Mutating a helical minibinder against NusA

Target, the probable transcription termination protein NusA from the TACK group: MITRRKVTIAPEQLRYIKLFQDMLGVSPRDVVEDKEENRLIFVVEKGDLGRAVGRGGRKLKAMKRFLKGDLDYDIEVVEFDDSPEGFIANLLSPARVQKVKIVHQDDGITAIAYVLDEDKSLAIGRNGRRIKRTRLLAKRWYDIDNVKIATWVPHDSR

Starting design, a 63-residue minibinder: MLSEEERKELEEELSELRKLRKNYEKQIEKYPPDSPEVRFLIDKIFALLRKMFKIFVKLEENQ

Backbone model:
Amino acid sequence: MITRRKVTIAPEQLRYIKLFQDMLGVSPRDVVEDKEENRLIFVVEKGDLGRAVGRGGRKLKAMKRFLKGDLDYDIEVVEFDDSPEGFIANLLSPARVQKVKIVHQDDGITAIAYVLDEDKSLAIGRNGRRIKRTRLLAKRWYDIDNVKIATWVPHDSR
Amino acid sequence: MLSEEERKELEEELSELRKLRKNYEKQIEKYPPDSPEVRFLIDKIFALLRKMFKIFVKLEENQ
């Protein structure tokens, strides 16, 4: 049984959350700084993604241009989900995840995300950016130790 | 819609706010990272970022 972790928000994270709220009009649940990939990953509540990006994505695009120019950060926004499977699927977006299987192994908990074959590179992302984001937040929120990408084989697809 | 004069004024304001923010960033180097002075300066920087963003959006929307 996978239980959601209590995640503590540090003072610096709170400042970014307030900045995001002032700029985009929604209050994210979390923000993670990924220094290796030079990005801030905001986690918004389920249902808030459309409001955060705005019509045609204009608000988020403006925030990205502003923060990239002045602070040199890439901005990513993902939706939270109260299930680990749903959250992992959201983290791998826009790759089309068909199923997530949680398995307990000797060295920890592994999530296996089954994606369409043509989406495997997309699920990994350039330089592994998407799978790294997924592993980071799956560990942070659900204590999942590893995330693997597998090819979805439709039952009787022939 | 922004006139040429209104656009220039907003660009000048944004430039001045950027200078002020950078000054606060420089002042941070004078204090220990966990000091009350650094906390105060960081709060000022984030207030400037919020104000600068509002100006930036006006410039992006009203060309």

The site lies on target helices and combines nonpolar residues (Leu19, Met23, Ala62, Met63, Phe66, Leu71) with charged ones (Arg15, Lys18, Asp22, Lys59, Arg65, Asp70). The binder meets it mainly with its second helix, while Arg18 and Arg21 on its first helix pair with target Asp70. All structures and outcomes here come from computation, and none from measurement. Each candidate mutates the incumbent, the best binder so far, and is compared with it.

My read on Lys19→Ala/Phe46→His is a probable loss in affinity. Binder position 19, on the first helix, has no steady contact either way. Phe46, on the second, rests against target Arg15, Tyr16 and Leu19. Histidine keeps Arg15, reaches Lys18 and hydrogen-bonds to Asp22, but leaves Tyr16 and Leu19. The salt bridge from binder Asp43 to target Arg15 also goes, as does binder Phe56's contact with target Ala62. The new bond may not repay these losses. The incumbent stays.

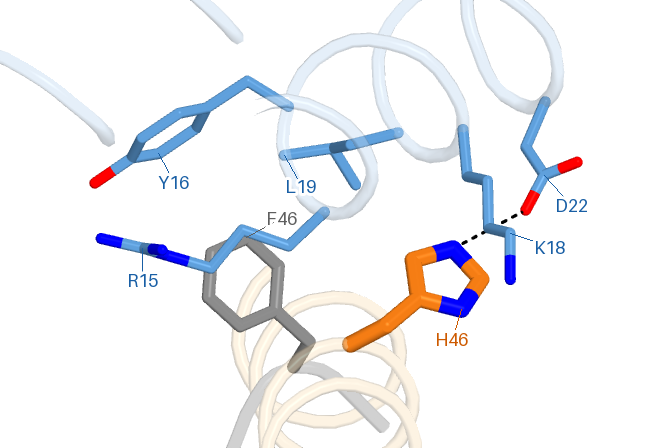
Phe46→His beside target Arg15, Tyr16, Lys18, Leu19 and Asp22, with the old side chain gray, the new one orange and the target's residues blue. Each close-up shows one of several predicted models, with close polar atoms joined by dashes; a bond that most other predictions lack is treated as absent in the text.

The sequence containing Ile42→Thr/Met52→Glu is predicted to bind about as tightly as the incumbent. Both second-helix positions keep their target partners, Arg15 for threonine and Phe66 for glutamate, and binder Lys22 gains a salt bridge to target Asp70. Both positions seem to tolerate polarity, but neither mutation is kept.

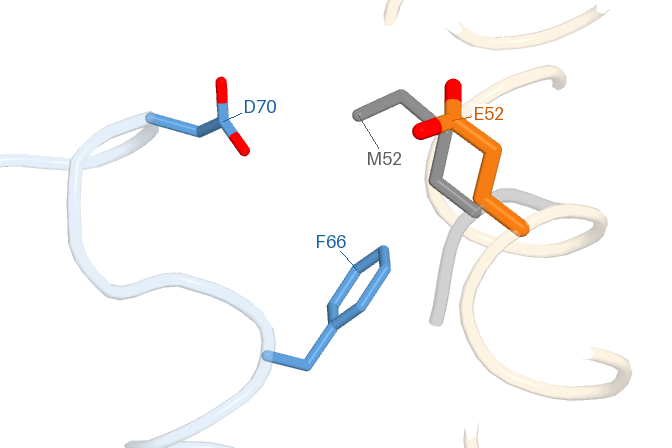
Met52→Glu with target Phe66 and Asp70.

The Phe46→Leu/Val57→Lys variant's affinity is estimated to be lower than the incumbent's. Leucine touches target Lys18 and Leu19, giving up Arg15 and Tyr16, and cannot hydrogen-bond through its side chain. Val57 only grazes target Ala62, and lysine finds no steady partner. The binder's Asp43 bridge is lost again, and its Arg50 and Phe53 each lose some packing. A looser fit along the helix may explain the result, and both mutations are dropped.

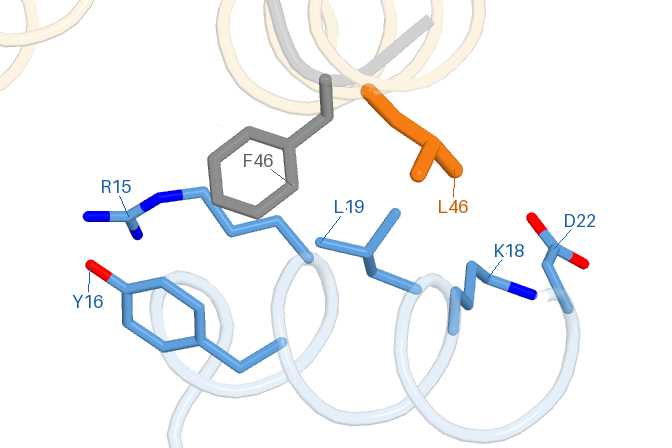
Phe46→Leu with target Arg15, Tyr16, Lys18, Leu19 and Asp22.

In the Arg39→Ser/Phe46→Tyr variant, the modelled interaction is weakened. Serine loses Arg39's marginal contact with target Arg15, and tyrosine lies against target Lys18 and Leu19 without a hydrogen bond. Binder Ile42 and Asp43 also let go of Arg15. Leaving that arginine unattended is a plausible cost, though either mutation could be responsible. The incumbent stands.

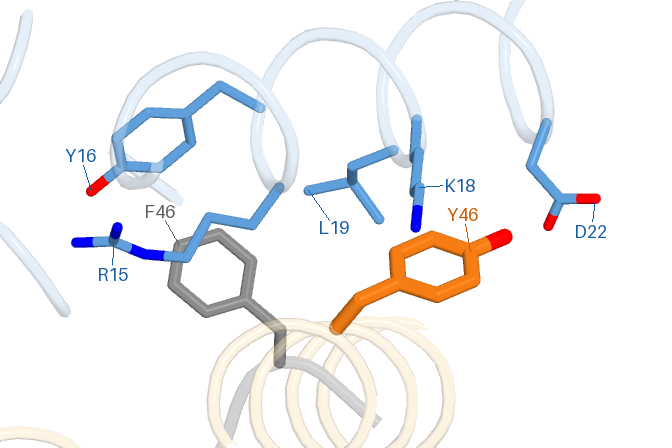
Phe46→Tyr with target Arg15, Tyr16, Lys18, Leu19 and Asp22.

For the Arg50→His/Met52→Trp variant, predicted binding deteriorates sharply. In the incumbent, Arg50 lies across target Leu19 and forms a salt bridge with Asp22, while Met52 touches target Phe66. Rigid rings may fit poorly where these flexible chains sit, but the candidate has no reliable placement on the target, so contacts cannot settle the cause. It is discarded.

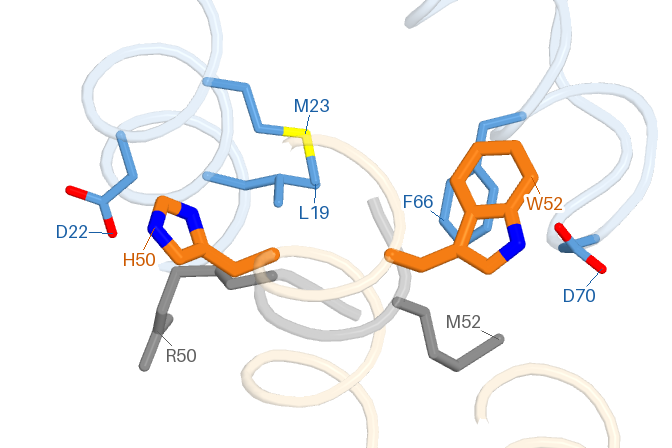
Arg50→His and Met52→Trp with target Leu19, Asp22, Met23, Phe66 and Asp70.

Here Phe46→His/Arg50→Leu raises predicted binding. Histidine hydrogen-bonds to target Asp22 and this time touches Leu19 as well as Lys18. Leucine gives up the salt bridge to Asp22 and sits against that residue and target Met23. The binder's Asp43 bridge is lost here too, so that loss need not be decisive. Since His46 also appears in a weaker candidate, I infer a useful pairing, with histidine serving the acid and leucine covering nonpolar surface. This becomes the incumbent.

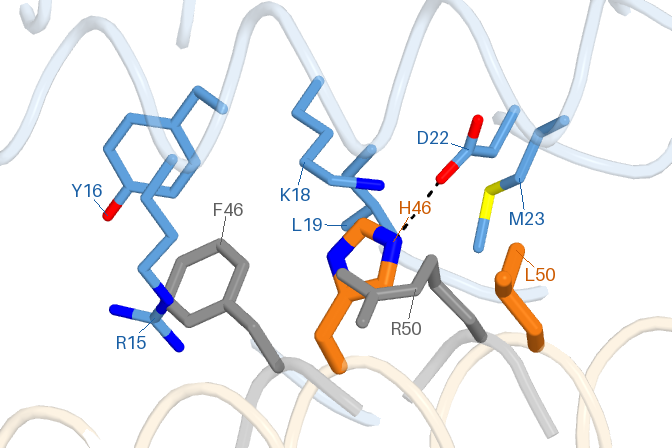
Phe46→His and Arg50→Leu with target Arg15, Tyr16, Lys18, Leu19, Asp22 and Met23.

I read Ile45→Arg/Phe53→Gln as a large predicted loss in affinity. Ile45 has no steady target contact, whereas Phe53, further along the second helix, nestles among target Met23, Ala62, Met63 and Phe66. No dependable complex emerges. A polar amide would suit that greasy pocket poorly, although the arginine may contribute. Neither is kept.

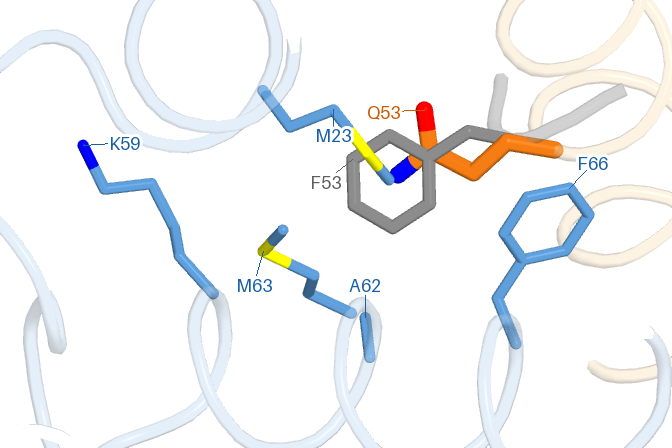
Phe53→Gln with target Met23, Lys59, Ala62, Met63 and Phe66.

The sequence containing Arg18→Tyr/His46→Tyr is expected to bind with essentially unchanged tightness. Binder position 18 loses its hold on target Asp70, salt bridge included. Tyr46 keeps target Lys18, Leu19 and the hydrogen bond to Asp22, while binder Ile42 and Leu49 slip from target Arg15 and Leu19, respectively. Tyrosine makes this bond with Leu50 present but not in the earlier Arg50 candidate, suggesting that neighbors shape what position 46 can do. The incumbent remains.

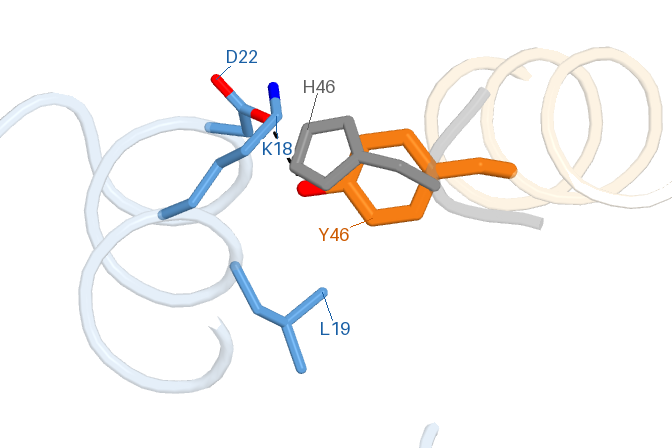
His46→Tyr with target Lys18, Leu19 and Asp22.

The Ile42→Leu/Asn62→Ser variant's estimated affinity is higher than the incumbent's. Leucine lies against target Arg15 as isoleucine does, and binder Asp43 regains its salt bridge to that arginine. Position 62, near the binder's C-terminus, has no steady contact before or after. Leucine's different branching may help Arg15 settle, but the two mutations are not tested apart. Both are carried forward.

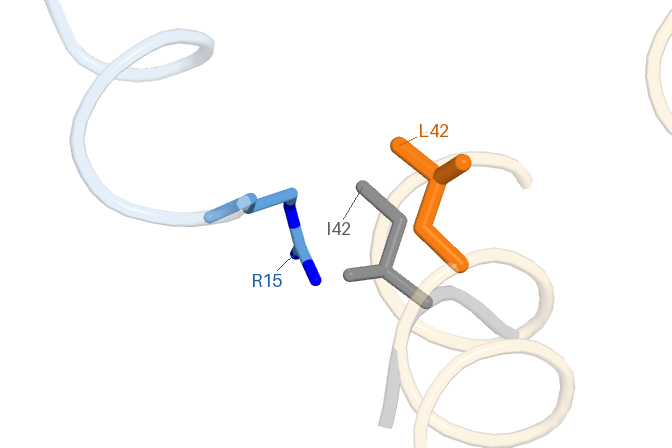
Ile42→Leu with target Arg15.

In the Val38→Ala/Leu41→Ala variant, the predicted interaction is preserved. Both positions lie early in the second helix and have no steady target contact at either size, which probably explains why trimming them matters little. The incumbent is retained.

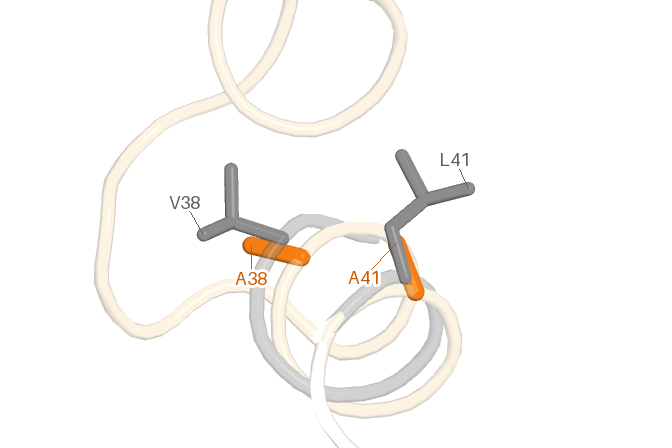
Val38→Ala and Leu41→Ala, with no target residue near enough to be drawn.

For the Phe40→Tyr/Glu61→Asp variant, computed binding stays about the same. Position 40 remains off the interface. Asp61, at the far end of the second helix, forms a salt bridge to target Arg58 that glutamate does not. Such peripheral pairs compete with water and may add little. Neither mutation is adopted.

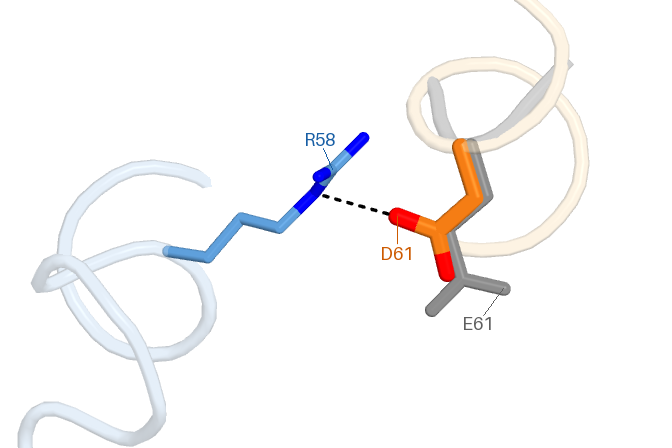
Glu61→Asp with target Arg58.

Here Arg21→Tyr/Phe53→Met greatly lowers predicted binding. The pair removes a salt bridge to target Asp70 and the ring in the pocket beside target Phe66, and the modelled binder has no trustworthy position. Methionine is nonpolar, so the pocket may need phenylalanine's shape too, but the lost charge could also be responsible. The incumbent stays.

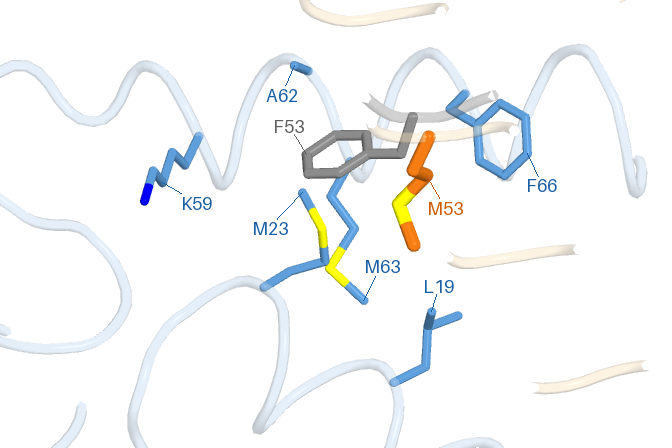
Phe53→Met with target Leu19, Met23, Lys59, Ala62, Met63 and Phe66.

My read on Val38→Ala/Arg39→Asn is probably no real difference in affinity. Position 38 again makes no steady contact. Asparagine replaces a glancing encounter between two arginines with a hydrogen bond to target Arg15. That looks chemically favorable, and the contacts do not explain why it yields no gain. The pair is left behind.

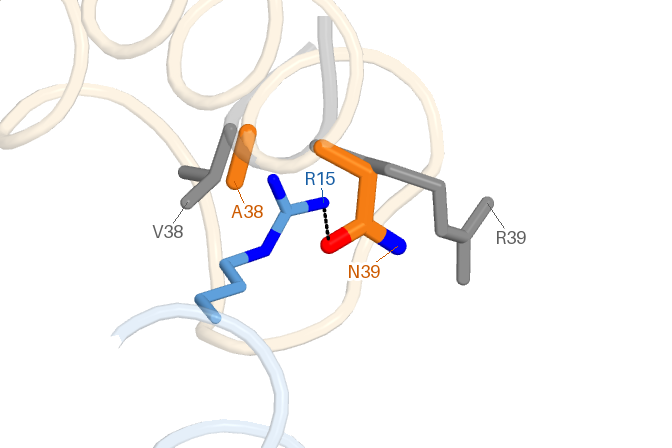
Arg39→Asn and Val38→Ala with target Arg15.

The sequence containing Leu49→Asn/Phe56→Tyr is predicted to bind far more loosely. Leu49, midway along the second helix, spans target Leu19, Phe66 and Leu71, while asparagine reaches only Phe66. Tyr56 keeps target Arg65 and Phe66 but loses Ala62. Binder Phe53 also parts from Phe66, and binder Glu60 newly touches target Lys61. Added polarity probably disrupts the nonpolar center, and both mutations are rejected.

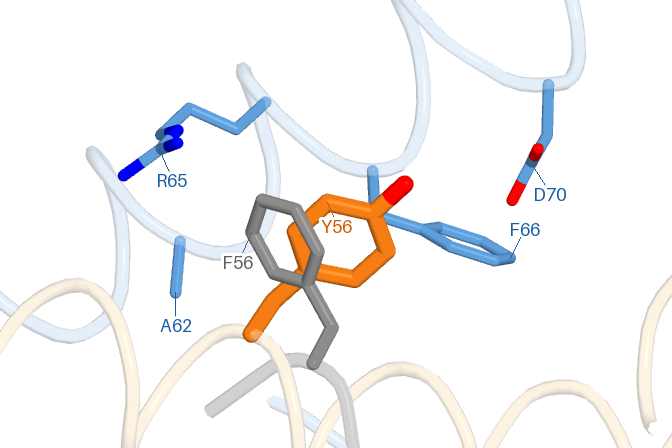
Phe56→Tyr with target Ala62, Arg65, Phe66 and Asp70.

The Leu50→Tyr/Met52→Gln variant's affinity is estimated to be far below the incumbent's. Tyrosine keeps target Asp22 and Met23 but loses Leu19, which Leu50 covers in the incumbent. Glutamine still touches target Phe66, and binder Leu49 loses target Leu71. Because glutamate appears tolerable at 52, I suspect the ring at 50, though these modest contact changes hardly account for so large a drop. The incumbent stands.

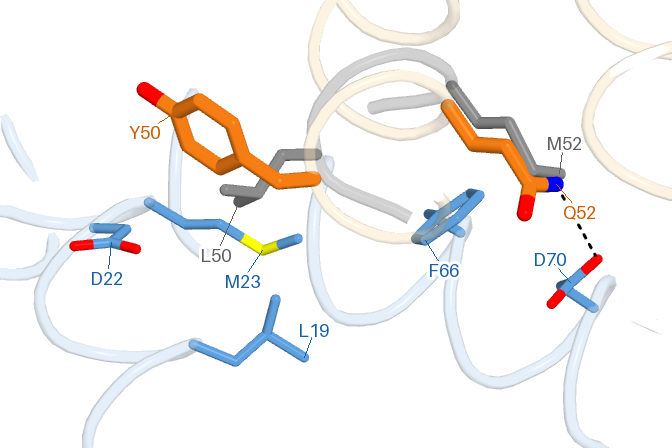
Leu50→Tyr and Met52→Gln with target Leu19, Asp22, Met23, Phe66 and Asp70.

In the Glu25→Asp/Leu42→Gln variant, the modelled interaction is strengthened. Shortening first-helix Glu25 removes a faint contact with target Leu71. Glutamine stays against target Arg15 and adds a hydrogen bond to it. Binder Leu49 shifts from target Leu71 to Asp70, and the salt bridges of binder Arg18 and Asp43 disappear. Glutamine may suit arginine by offering both a carbon stem and an acceptor oxygen, though Asp25 could share the credit. This is the new incumbent.

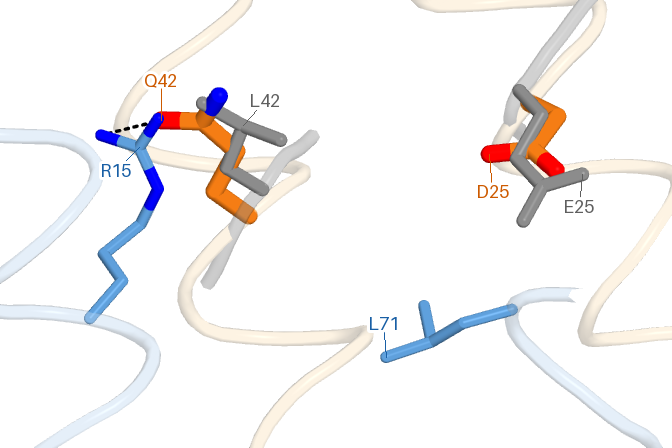
Leu42→Gln and Glu25→Asp with target Arg15 and Leu71.

For the Gln42→His/Phe53→Val variant, predicted binding deteriorates severely. Histidine still hydrogen-bonds to target Arg15 but now rests on Pro11 and Glu12. Valine keeps target Met23 and Phe66 and picks up Leu19, yet loses Lys59, Ala62 and Met63. Binder His46 and Leu49 each lose a contact, while binder Arg18 and Asp25 gain salt bridges and Ile45 reaches target Arg15. These additions apparently cannot offset what looks like an underfilled pocket. Neither mutation is kept.

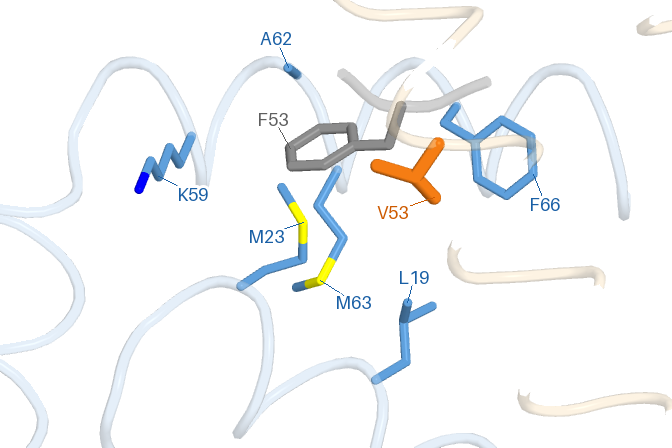
Phe53→Val with target Leu19, Met23, Lys59, Ala62, Met63 and Phe66.

Here Leu49→Met/Glu60→Ala keeps predicted binding steady. Methionine retains target Leu19, Phe66 and Asp70 and adds Leu71, while alanine forfeits the salt bridge to target Arg65. The effects may cancel, or both may be small. The incumbent remains.

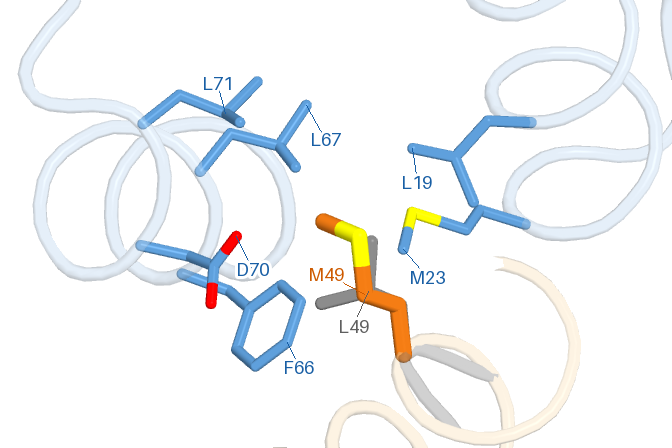
Leu49→Met with target Leu19, Met23, Phe66, Leu67, Asp70 and Leu71.

The best design overall carries Glu25→Asp/Ile42→Gln/Phe46→His/Arg50→Leu/Asn62→Ser. It has a confidently modelled interface and is predicted to bind far better than the starting design.

Final design: MLSEEERKELEEELSELRKLRKNYDKQIEKYPPDSPEVRFLQDKIHALLLKMFKIFVKLEESQ

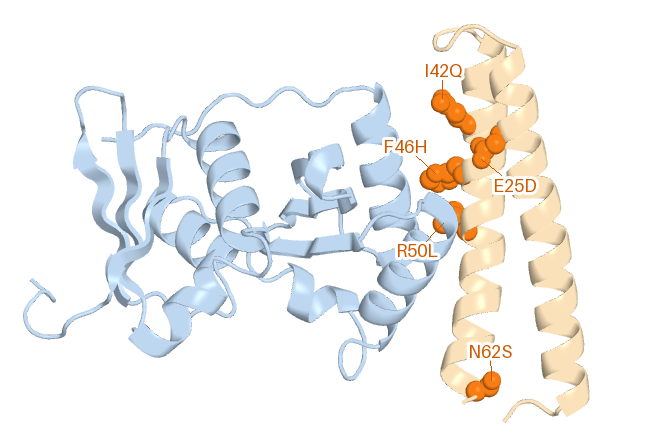
The final complex, with the target pale blue, the binder pale orange and the side chains that differ from the start as orange spheres.

The predictions favor a nonpolar center on the binder's second helix. That means phenylalanine at 53 for the pocket of target Met23, Ala62, Met63 and Phe66, leucine or methionine at 49 over target Leu19 and Phe66, and leucine at 50 against target Leu19 and Met23. Phe56 and the seemingly more tolerant Met52 complete the cover of target Phe66.

At the charged rim, they favor hydrogen-bonding side chains that also pack: glutamine at 42 for target Arg15, and histidine or tyrosine at 46, alongside Leu50, for target Asp22. Binder Arg21 and Glu60 keep salt bridges to target Asp70 and Arg65, but other rim bridges come and go without tracking predicted affinity.

They disfavor replacing Phe53, putting a ring at 50, and making 49 and 56 more polar together. Every candidate changes two residues, so each preference for a single position remains an inference.